The target is a bacterial MarR family EPS-associated transcriptional regulator.

Target sequence: MSSRQAKLQFEVDCKVLLEIHANPETTQRHLSGKVGISLGAVNYCLAALVDKGLLKVQNFKKSKNKLGYIYTLTPKGIAKKTVMTKEFLKLKLAEYEALKIEIEVLKRMVAENS

Starting minibinder sequence: NRELIARLMEQVKNLIEKHASNPKYRPVVKKAIAAFIKIIGEAQDLGDDESEEEEKKEEKIIASLRKLLAYLQANL

The two are predicted to dock like this:
Amino acid sequence: MSSRQAKLQFEVDCKVLLEIHANPETTQRHLSGKVGISLGAVNYCLAALVDKGLLKVQNFKKSKNKLGYIYTLTPKGIAKKTVMTKEFLKLKLAEYEALKIEIEVLKRMVAENS
Amino acid sequence: NRELIARLMEQVKNLIEKHASNPKYRPVVKKAIAAFIKIIGEAQDLGDDESEEEEKKEEKIIASLRKLLAYLQANL
Repeated sequence: MSSRQAKLQFEVDCKVLLEIHANPETTQRHLSGKVGISLGAVNYCLAALVDKGLLKVQNFKKSKNKLGYIYTLTPKGIAKKTVMTKEFLKLKLAEYEALKIEIEVLKRMVAENS
Repeated sequence: NRELIARLMEQVKNLIEKHASNPKYRPVVKKAIAAFIKIIGEAQDLGDDESEEEEKKEEKIIASLRKLLAYLQANL
């Protein structure tokens, strides 16, 4: 797995864990739309998180005719989310600073050509 | 059909959880988790109506769960 692919997978894992923490009753289709990844990528991500013991699936009764399943962070998953959230913030701040530099270069180029 | 799905889901979940920490069964459990998560997603897509189309989706989910249960029973 390339370094770029590993970074992208880490960001997906973070976004999925954050959404599940905020909305345990979410669906895989809602996660797909919210995170901006395919349903297959959601399937893979959730399966990996469950396999690692970071998430578990719980059944709850919504109503007589509705099946209810929620995703719950395990104690290991809560600890991992805390660490991953801190690292995710660091990555986003670095991206923001890099973008600021690119914008300043472009502003100077526009000014020099006028 | 929804009650049968719930019972089969619970049976699969219990087998996965019972063997999740046993390294002997790790490849079997990993494969079962992948199948189970996919089936959960399909169950989450079921509509509220009792149309013939929804019943067919329910029957497919039941068949998938029975196959997954058989796989687990044969390999655990």

Every structure and every verdict on binding here comes from computation, not from experiment.

Q: With the starting binder as the baseline, what does I37Y in its second helix do?

A: It is predicted to be strongly deleterious. Binder I37 rests against target N43, L46 and A47, and its backbone hydrogen-bonds to target Q28. With tyrosine, the model finds no reliable binding arrangement. The large ring and its polar hydroxyl probably do not fit the space that isoleucine fills.

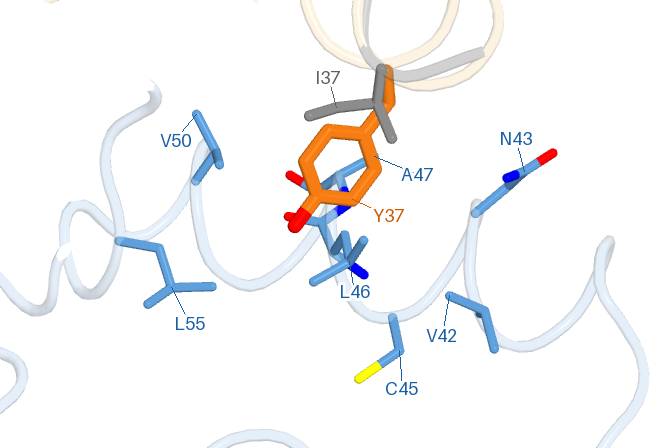
I37Y overlaid on the baseline pose near target N43, L46 and A47, with the old side chain gray, the new one orange and target residues blue. Only one of the repeated predictions is pictured each time, with dashes for its possible hydrogen bonds; the description keeps to bonds found in a majority of the models.

Q: How does I37L, at the same binder position, compare with the baseline?

A: This edit is also predicted to be strongly deleterious. L37 keeps the backbone hydrogen bond to target Q28 and the contact with L46, but trades N43 and A47 for V57. Leucine matches isoleucine in size and hydrophobicity but branches one carbon farther out, so the site appears sensitive to shape.

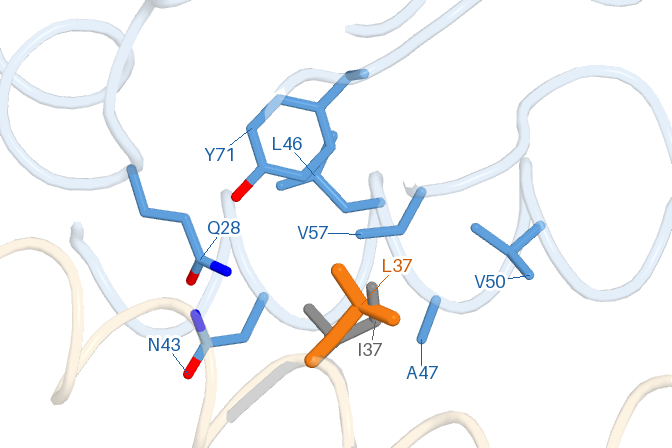
I37L with target Q28, N43, L46, A47 and V57.

Q: What follows from V28T/I37V, both in the binder's second helix?

A: The pair is predicted to be deleterious. Binder position 28 has no lasting target contact before or after, and V37 keeps all of isoleucine's partners. Elsewhere, binder I40 loses its packing against target Y69, and binder Q44 its hydrogen bond to target Y71. Those losses may explain the drop, but cannot be assigned to either edit.

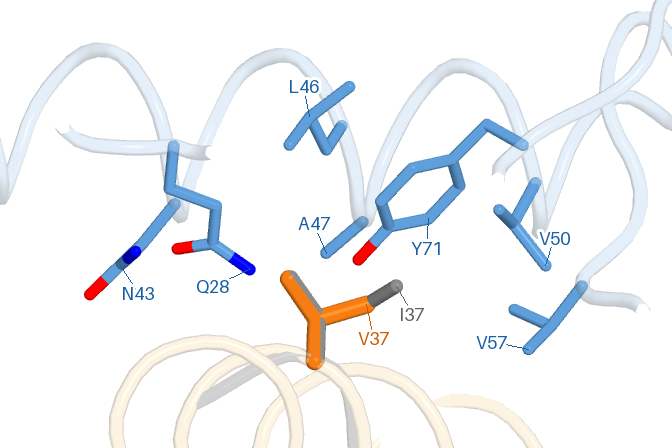
I37V with target Q28, N43, L46 and A47.

Q: How does the design with E10Q/E17R in the first helix fare?

A: The prediction is strongly deleterious. Binder E10 and E17 only graze target N59 and V57, respectively, yet the new design has no dependable pose. Such light contacts do not explain the result. One possibility is that removing two negative charges and adding a positive one suits this lysine-rich part of the target poorly.

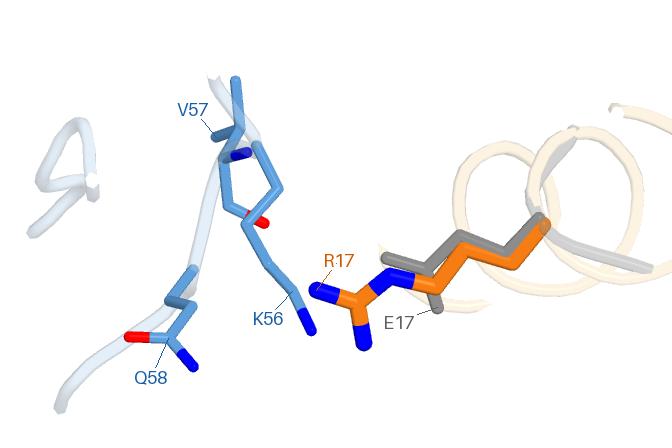
E17R overlaid on the baseline pose beside target K56, V57 and Q58.

Q: What happens with A34Y/I37D, a turn apart on the second helix?

A: Together they are predicted to be strongly deleterious, and the binder cannot be placed with confidence. Binder A34 just brushes target A47, so tyrosine may crowd that spot. Aspartate at 37 would bring a charge against target L46 and A47, which is usually costly. Either edit could be responsible.

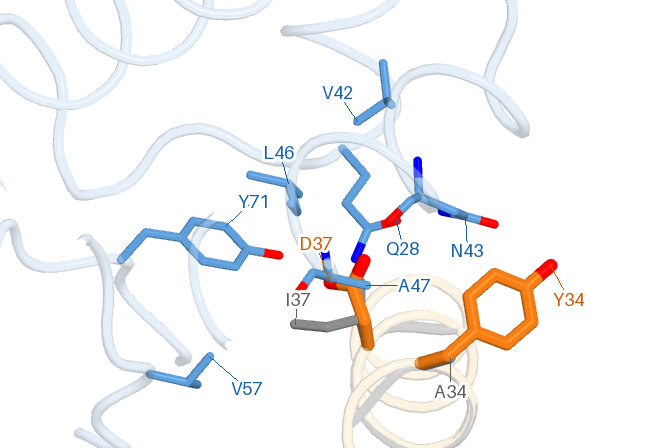
A34Y and I37D overlaid on the baseline pose near target N43, L46 and A47.

Q: And A34D/I37T at those same positions?

A: Again the predicted effect is strongly deleterious, with no trustworthy pose. Threonine branches like isoleucine, but is shorter and offers a hydroxyl to the nonpolar side chains of target L46 and A47. Aspartate adds a charge near A47. Both could hinder packing, and this design does not separate them.

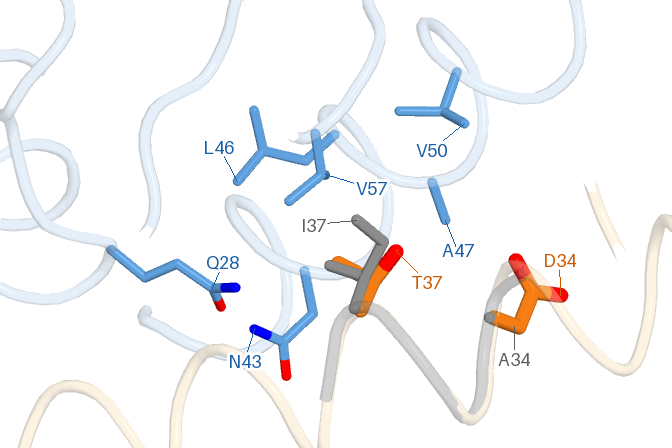
A34D and I37T overlaid on the baseline pose near target N43, L46 and A47.

Q: What is the effect of E50L, in the loop after the binder's second helix?

A: It is predicted to be strongly deleterious. Binder E50 has no persistent target contact, yet with leucine the modelled complex becomes uncertain. The contacts offer no explanation, though a hydrophobic residue might unsettle this acidic loop.

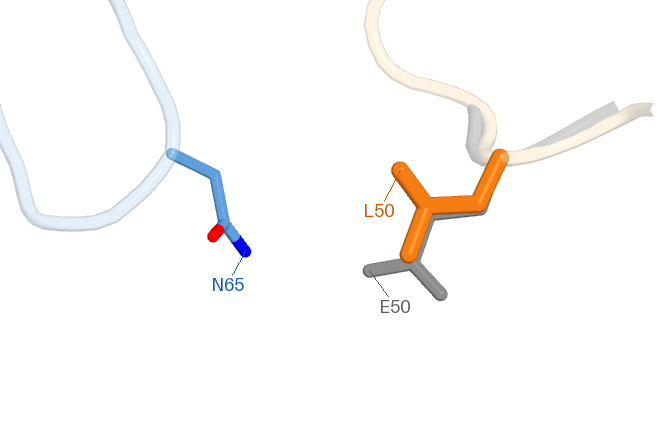
E50L overlaid on the baseline pose near target N65.

Q: What does E3D, near the start of the first helix, do?

A: The edit is predicted to be beneficial, and this design becomes the baseline. Neither residue makes a lasting target contact here, so the contacts do not account for the gain. Aspartate keeps the negative charge on a side chain one carbon shorter, and is often well suited to the first turn of a helix.

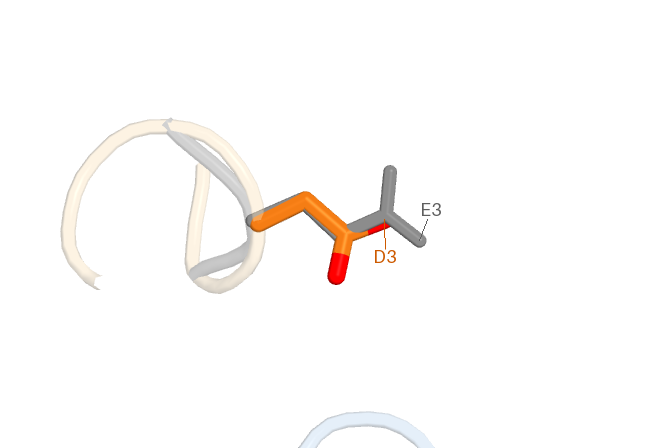
E3D, with no target residue close enough to be drawn.

Q: How does K13I in the first helix compare with the baseline carrying D3?

A: It is predicted to be neutral and is not kept. Binder K13 lightly touches target V57, and isoleucine lightly touches V57 and N59. The hydrophobic side chain seems to gain too little packing to matter.

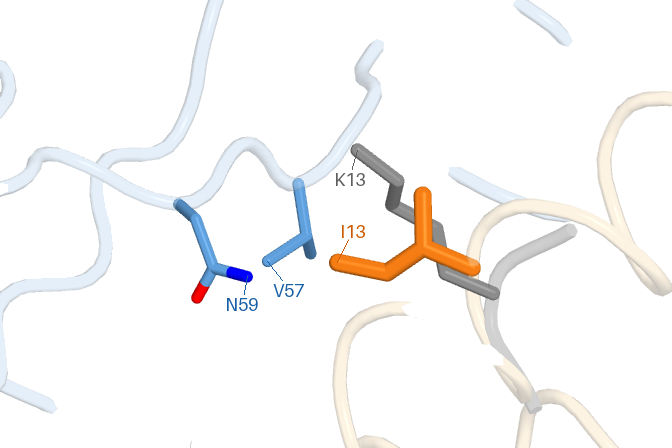
K13I with target V57 and N59.

Q: What about K13F/E55K, in the first and third helices?

A: A strongly deleterious effect is predicted, and no convincing pose emerges. Phenylalanine puts a bulky ring where binder K13 only skims target V57, while E55K reverses a charge that has no regular target partner. Crowding or altered electrostatics could be the cause.

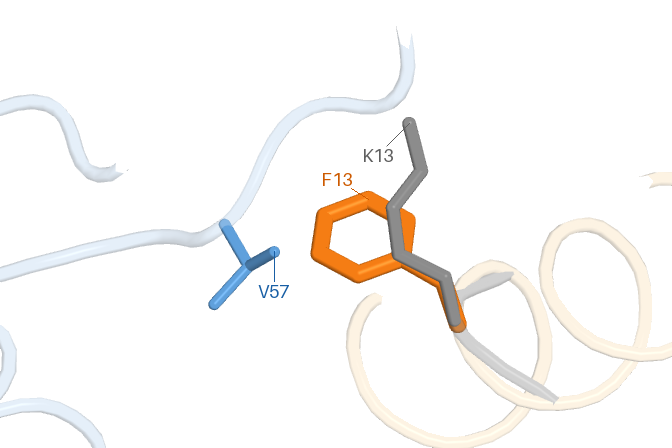
K13F overlaid on the baseline pose beside target V57.

Q: What comes of R26F/A43R, toward opposite ends of the second helix?

A: This design is predicted to be strongly deleterious. Binder R26 forms a salt bridge with target D51 and a hydrogen bond to its backbone, and phenylalanine makes neither. Binder A43 only grazes target L67 and Y69, whereas arginine hydrogen-bonds to the L67 backbone.

The binder also shifts: its R2 and I5 come off target L67, and its Q44 loses a hydrogen bond to the target T26 backbone. The one new bond apparently cannot offset these losses.

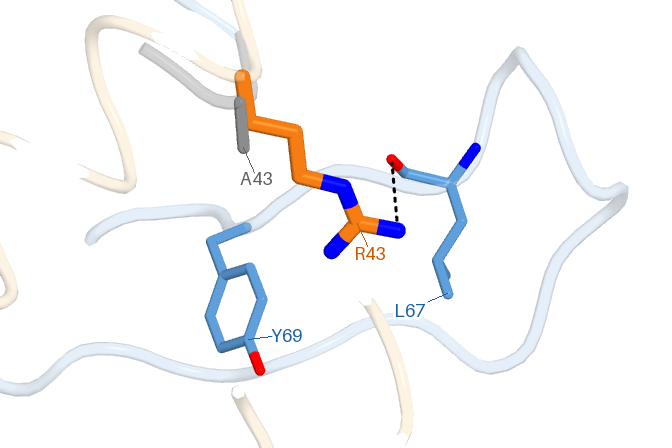
A43R with target L67 and Y69.

Q: Does L46Q, at the end of the second helix, change anything?

A: Its predicted effect is neutral, so the baseline stays. Binder L46 has only a glancing contact with target L67, and glutamine has no lasting one. Binder Q44 also loses its hydrogen bond to the target T26 backbone. Neither interaction appears to count for much.

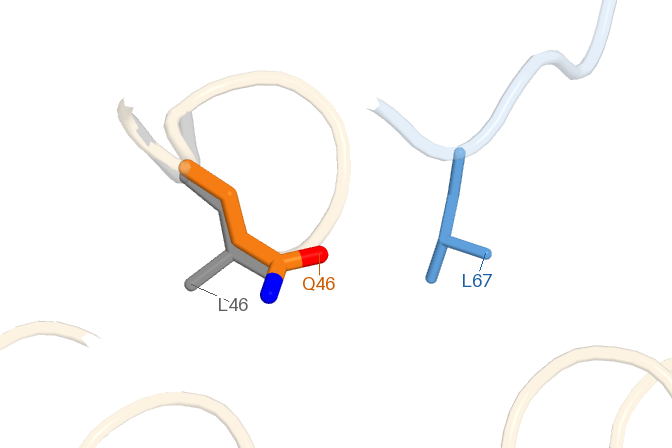
L46Q with target L67.

Q: How does R26Y/Q44T in the second helix fare?

A: The combination is predicted to be strongly deleterious. Binder Y26 packs against and hydrogen-bonds to target D51, but cannot form a salt bridge. Binder Q44 lies against target T27 and hydrogen-bonds to Y71 and the backbones of T26 and Q28. Threonine gives all of this up and merely brushes target L67 and Y69. Its shorter reach is a plausible cause, although the edits are not tested apart.

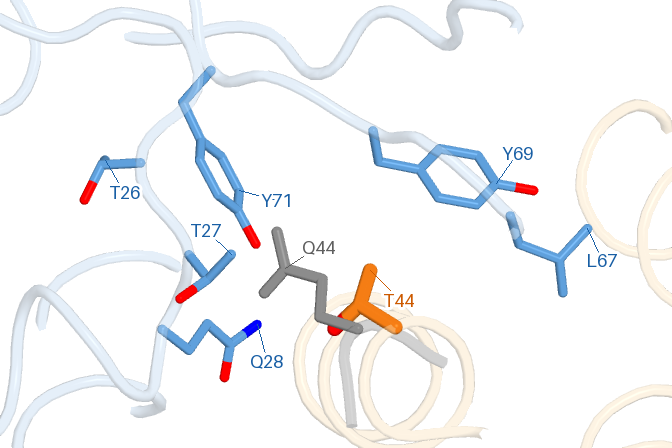
Q44T with target T26, T27, Q28, L67, Y69 and Y71.

Q: What does R26L/Q44R do at those two positions?

A: It too is predicted to be strongly deleterious, leaving no reliable pose. Leucine cannot pair with the charge of target D51. Arginine is longer than glutamine and its side chain only donates hydrogen bonds, so it may fit poorly among target T26, T27, Q28 and Y71.

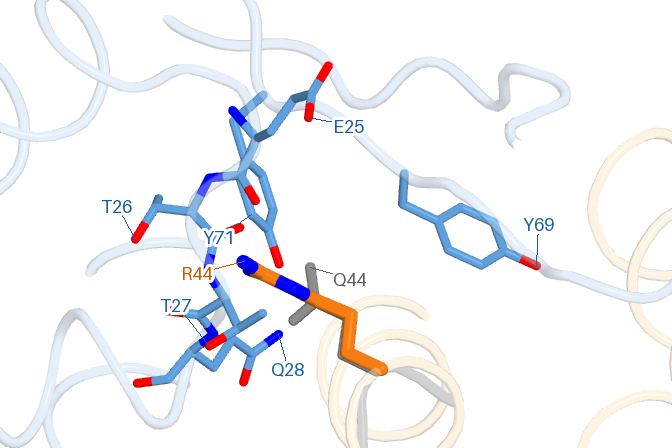
Q44R overlaid on the baseline pose near target T26, T27, Q28 and Y71.

Q: What results from A20Q/E54A, in the first and third helices?

A: The pair is predicted to be beneficial and is carried forward with E3D as the baseline. Binder A20 has no lasting target contact, but glutamine reaches the backbone of target V50 with a hydrogen bond. Binder position 54 makes no steady contact either way.

Elsewhere, binder E10 gains a hydrogen bond to target Y69, and binder A43 settles against target L67. Binder I40 loses target Y69, and binder Q44 loses its bonds to target T26 and Y71. The new Q20 bond may help, but the gain belongs to the pair.

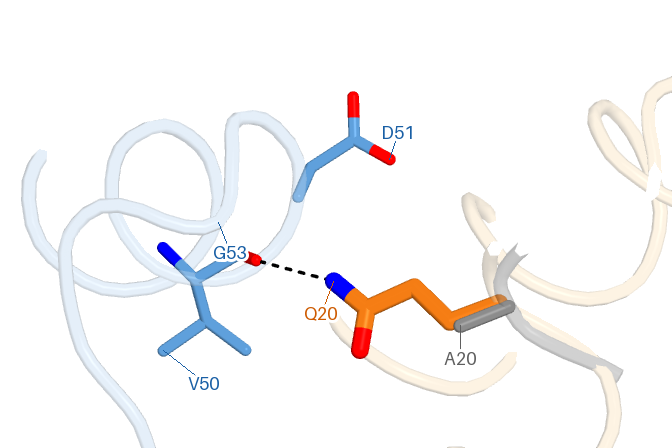
A20Q with target V50, D51 and G53.

Q: On this baseline, what does K13I/I37V do?

A: It is predicted to be strongly deleterious. Binder V37 keeps the same partners, and position 13 exchanges light contact with target V57 and Y69 for light contact with V57 and N59. However, the binder shifts, breaking the bond from its E10 to target Y69 and the packing of its A43 on target L67. K13I alone was neutral earlier, so the cause may be valine, the combination or the changed baseline.

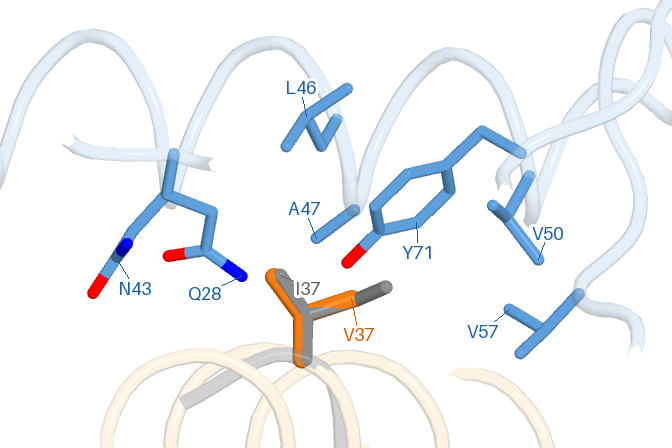
I37V with target Q28, N43, L46 and A47.

Q: What is the outcome of I33R in the second helix?

A: The prediction is deleterious. Binder I33 packs against target A47, V50 and D51. Arginine keeps V50 and forms a salt bridge with D51, but loses A47.

Binder F36 and I40 gain packing on target Y69, and binder I37 trades target N43 for V50. Meanwhile, binder Q20 loses its bond to target V50, and binder D45 its packing on target R29. Compact hydrophobic packing seems worth more here than an added charge pair.

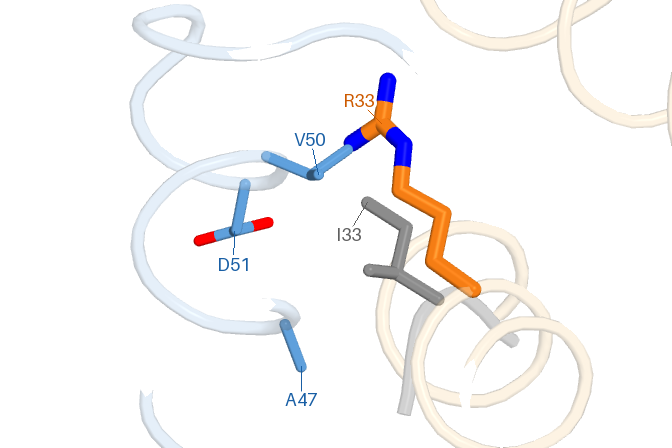
I33R with target A47, V50 and D51.

Q: How does I37V/R66E, in the second and third helices, compare?

A: This design is predicted to be neutral and is not adopted. Binder V37 again retains isoleucine's contacts, and position 66 has no lasting target contact with either charge. Binder K13 gains packing on target V57, and binder I40 on target Y71. Valine can thus be tolerated in some settings, though R66E may be masking a cost.

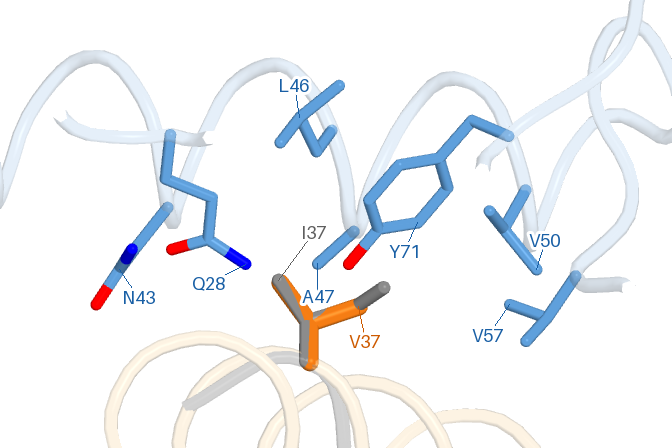
I37V with target Q28, N43, L46, A47 and V57.

Q: What happens with R26A/G47Q, in the second helix and the loop after it?

A: The predicted effect is neutral, and the baseline stands. Alanine removes the salt bridge from binder R26 to target D51. Glutamine loses the backbone hydrogen bond from binder G47 to target N65 and only brushes that residue. Both bonds appear dispensable here, which suggests that the earlier designs editing R26 suffered from more than losing that salt bridge.

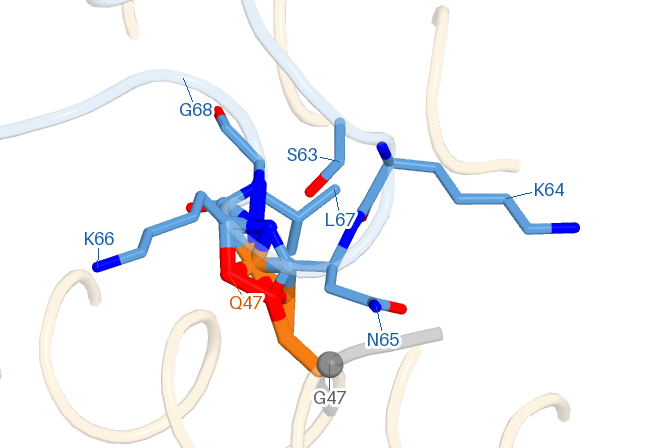
G47Q with target K64, N65, K66 and L67.

The best design overall carries E3D/A20Q/E54A. It is predicted to bind better than the starting binder, with a confidently modelled interface.

Final sequence: NRDLIARLMEQVKNLIEKHQSNPKYRPVVKKAIAAFIKIIGEAQDLGDDESEEAEKKEEKIIASLRKLLAYLQANL

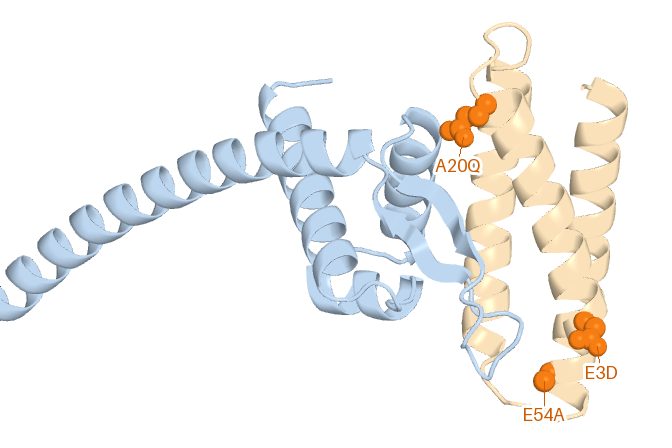
The final complex, with the target pale blue, the binder pale orange and the side chains that differ from the start as orange spheres.

The predictions favor a binder whose second helix lays compact hydrophobic side chains on the target: I33 against target A47, V50 and D51, and I37 against target N43, L46 and A47. Isoleucine is the preferred residue at 37, where leucine and tyrosine each carry a large predicted cost and valine is at best neutral. Further modelled packing comes from binder I40 on target V57, binder M9 on target Y69, and binder R2, I5 and A43 on target L67.

Around this core, the predictions favor polar side chains with the reach to meet their partners. Binder Q44 hydrogen-bonds to the target Q28 backbone, binder Q20 to the target V50 backbone, and binder E10 to target Y69. In the final model, binder D3 and D45 form salt bridges with target K66 and R29, respectively. Binder positions 26, 46 and 47 look more forgiving.

The predictions argue against arginine at binder position 33 and leucine in place of binder E50. With less certainty, since these edits came in pairs, they also discourage polar residues at 37, bulk or charge at 34 and 43, replacing Q44, and changing E10 and E17 together.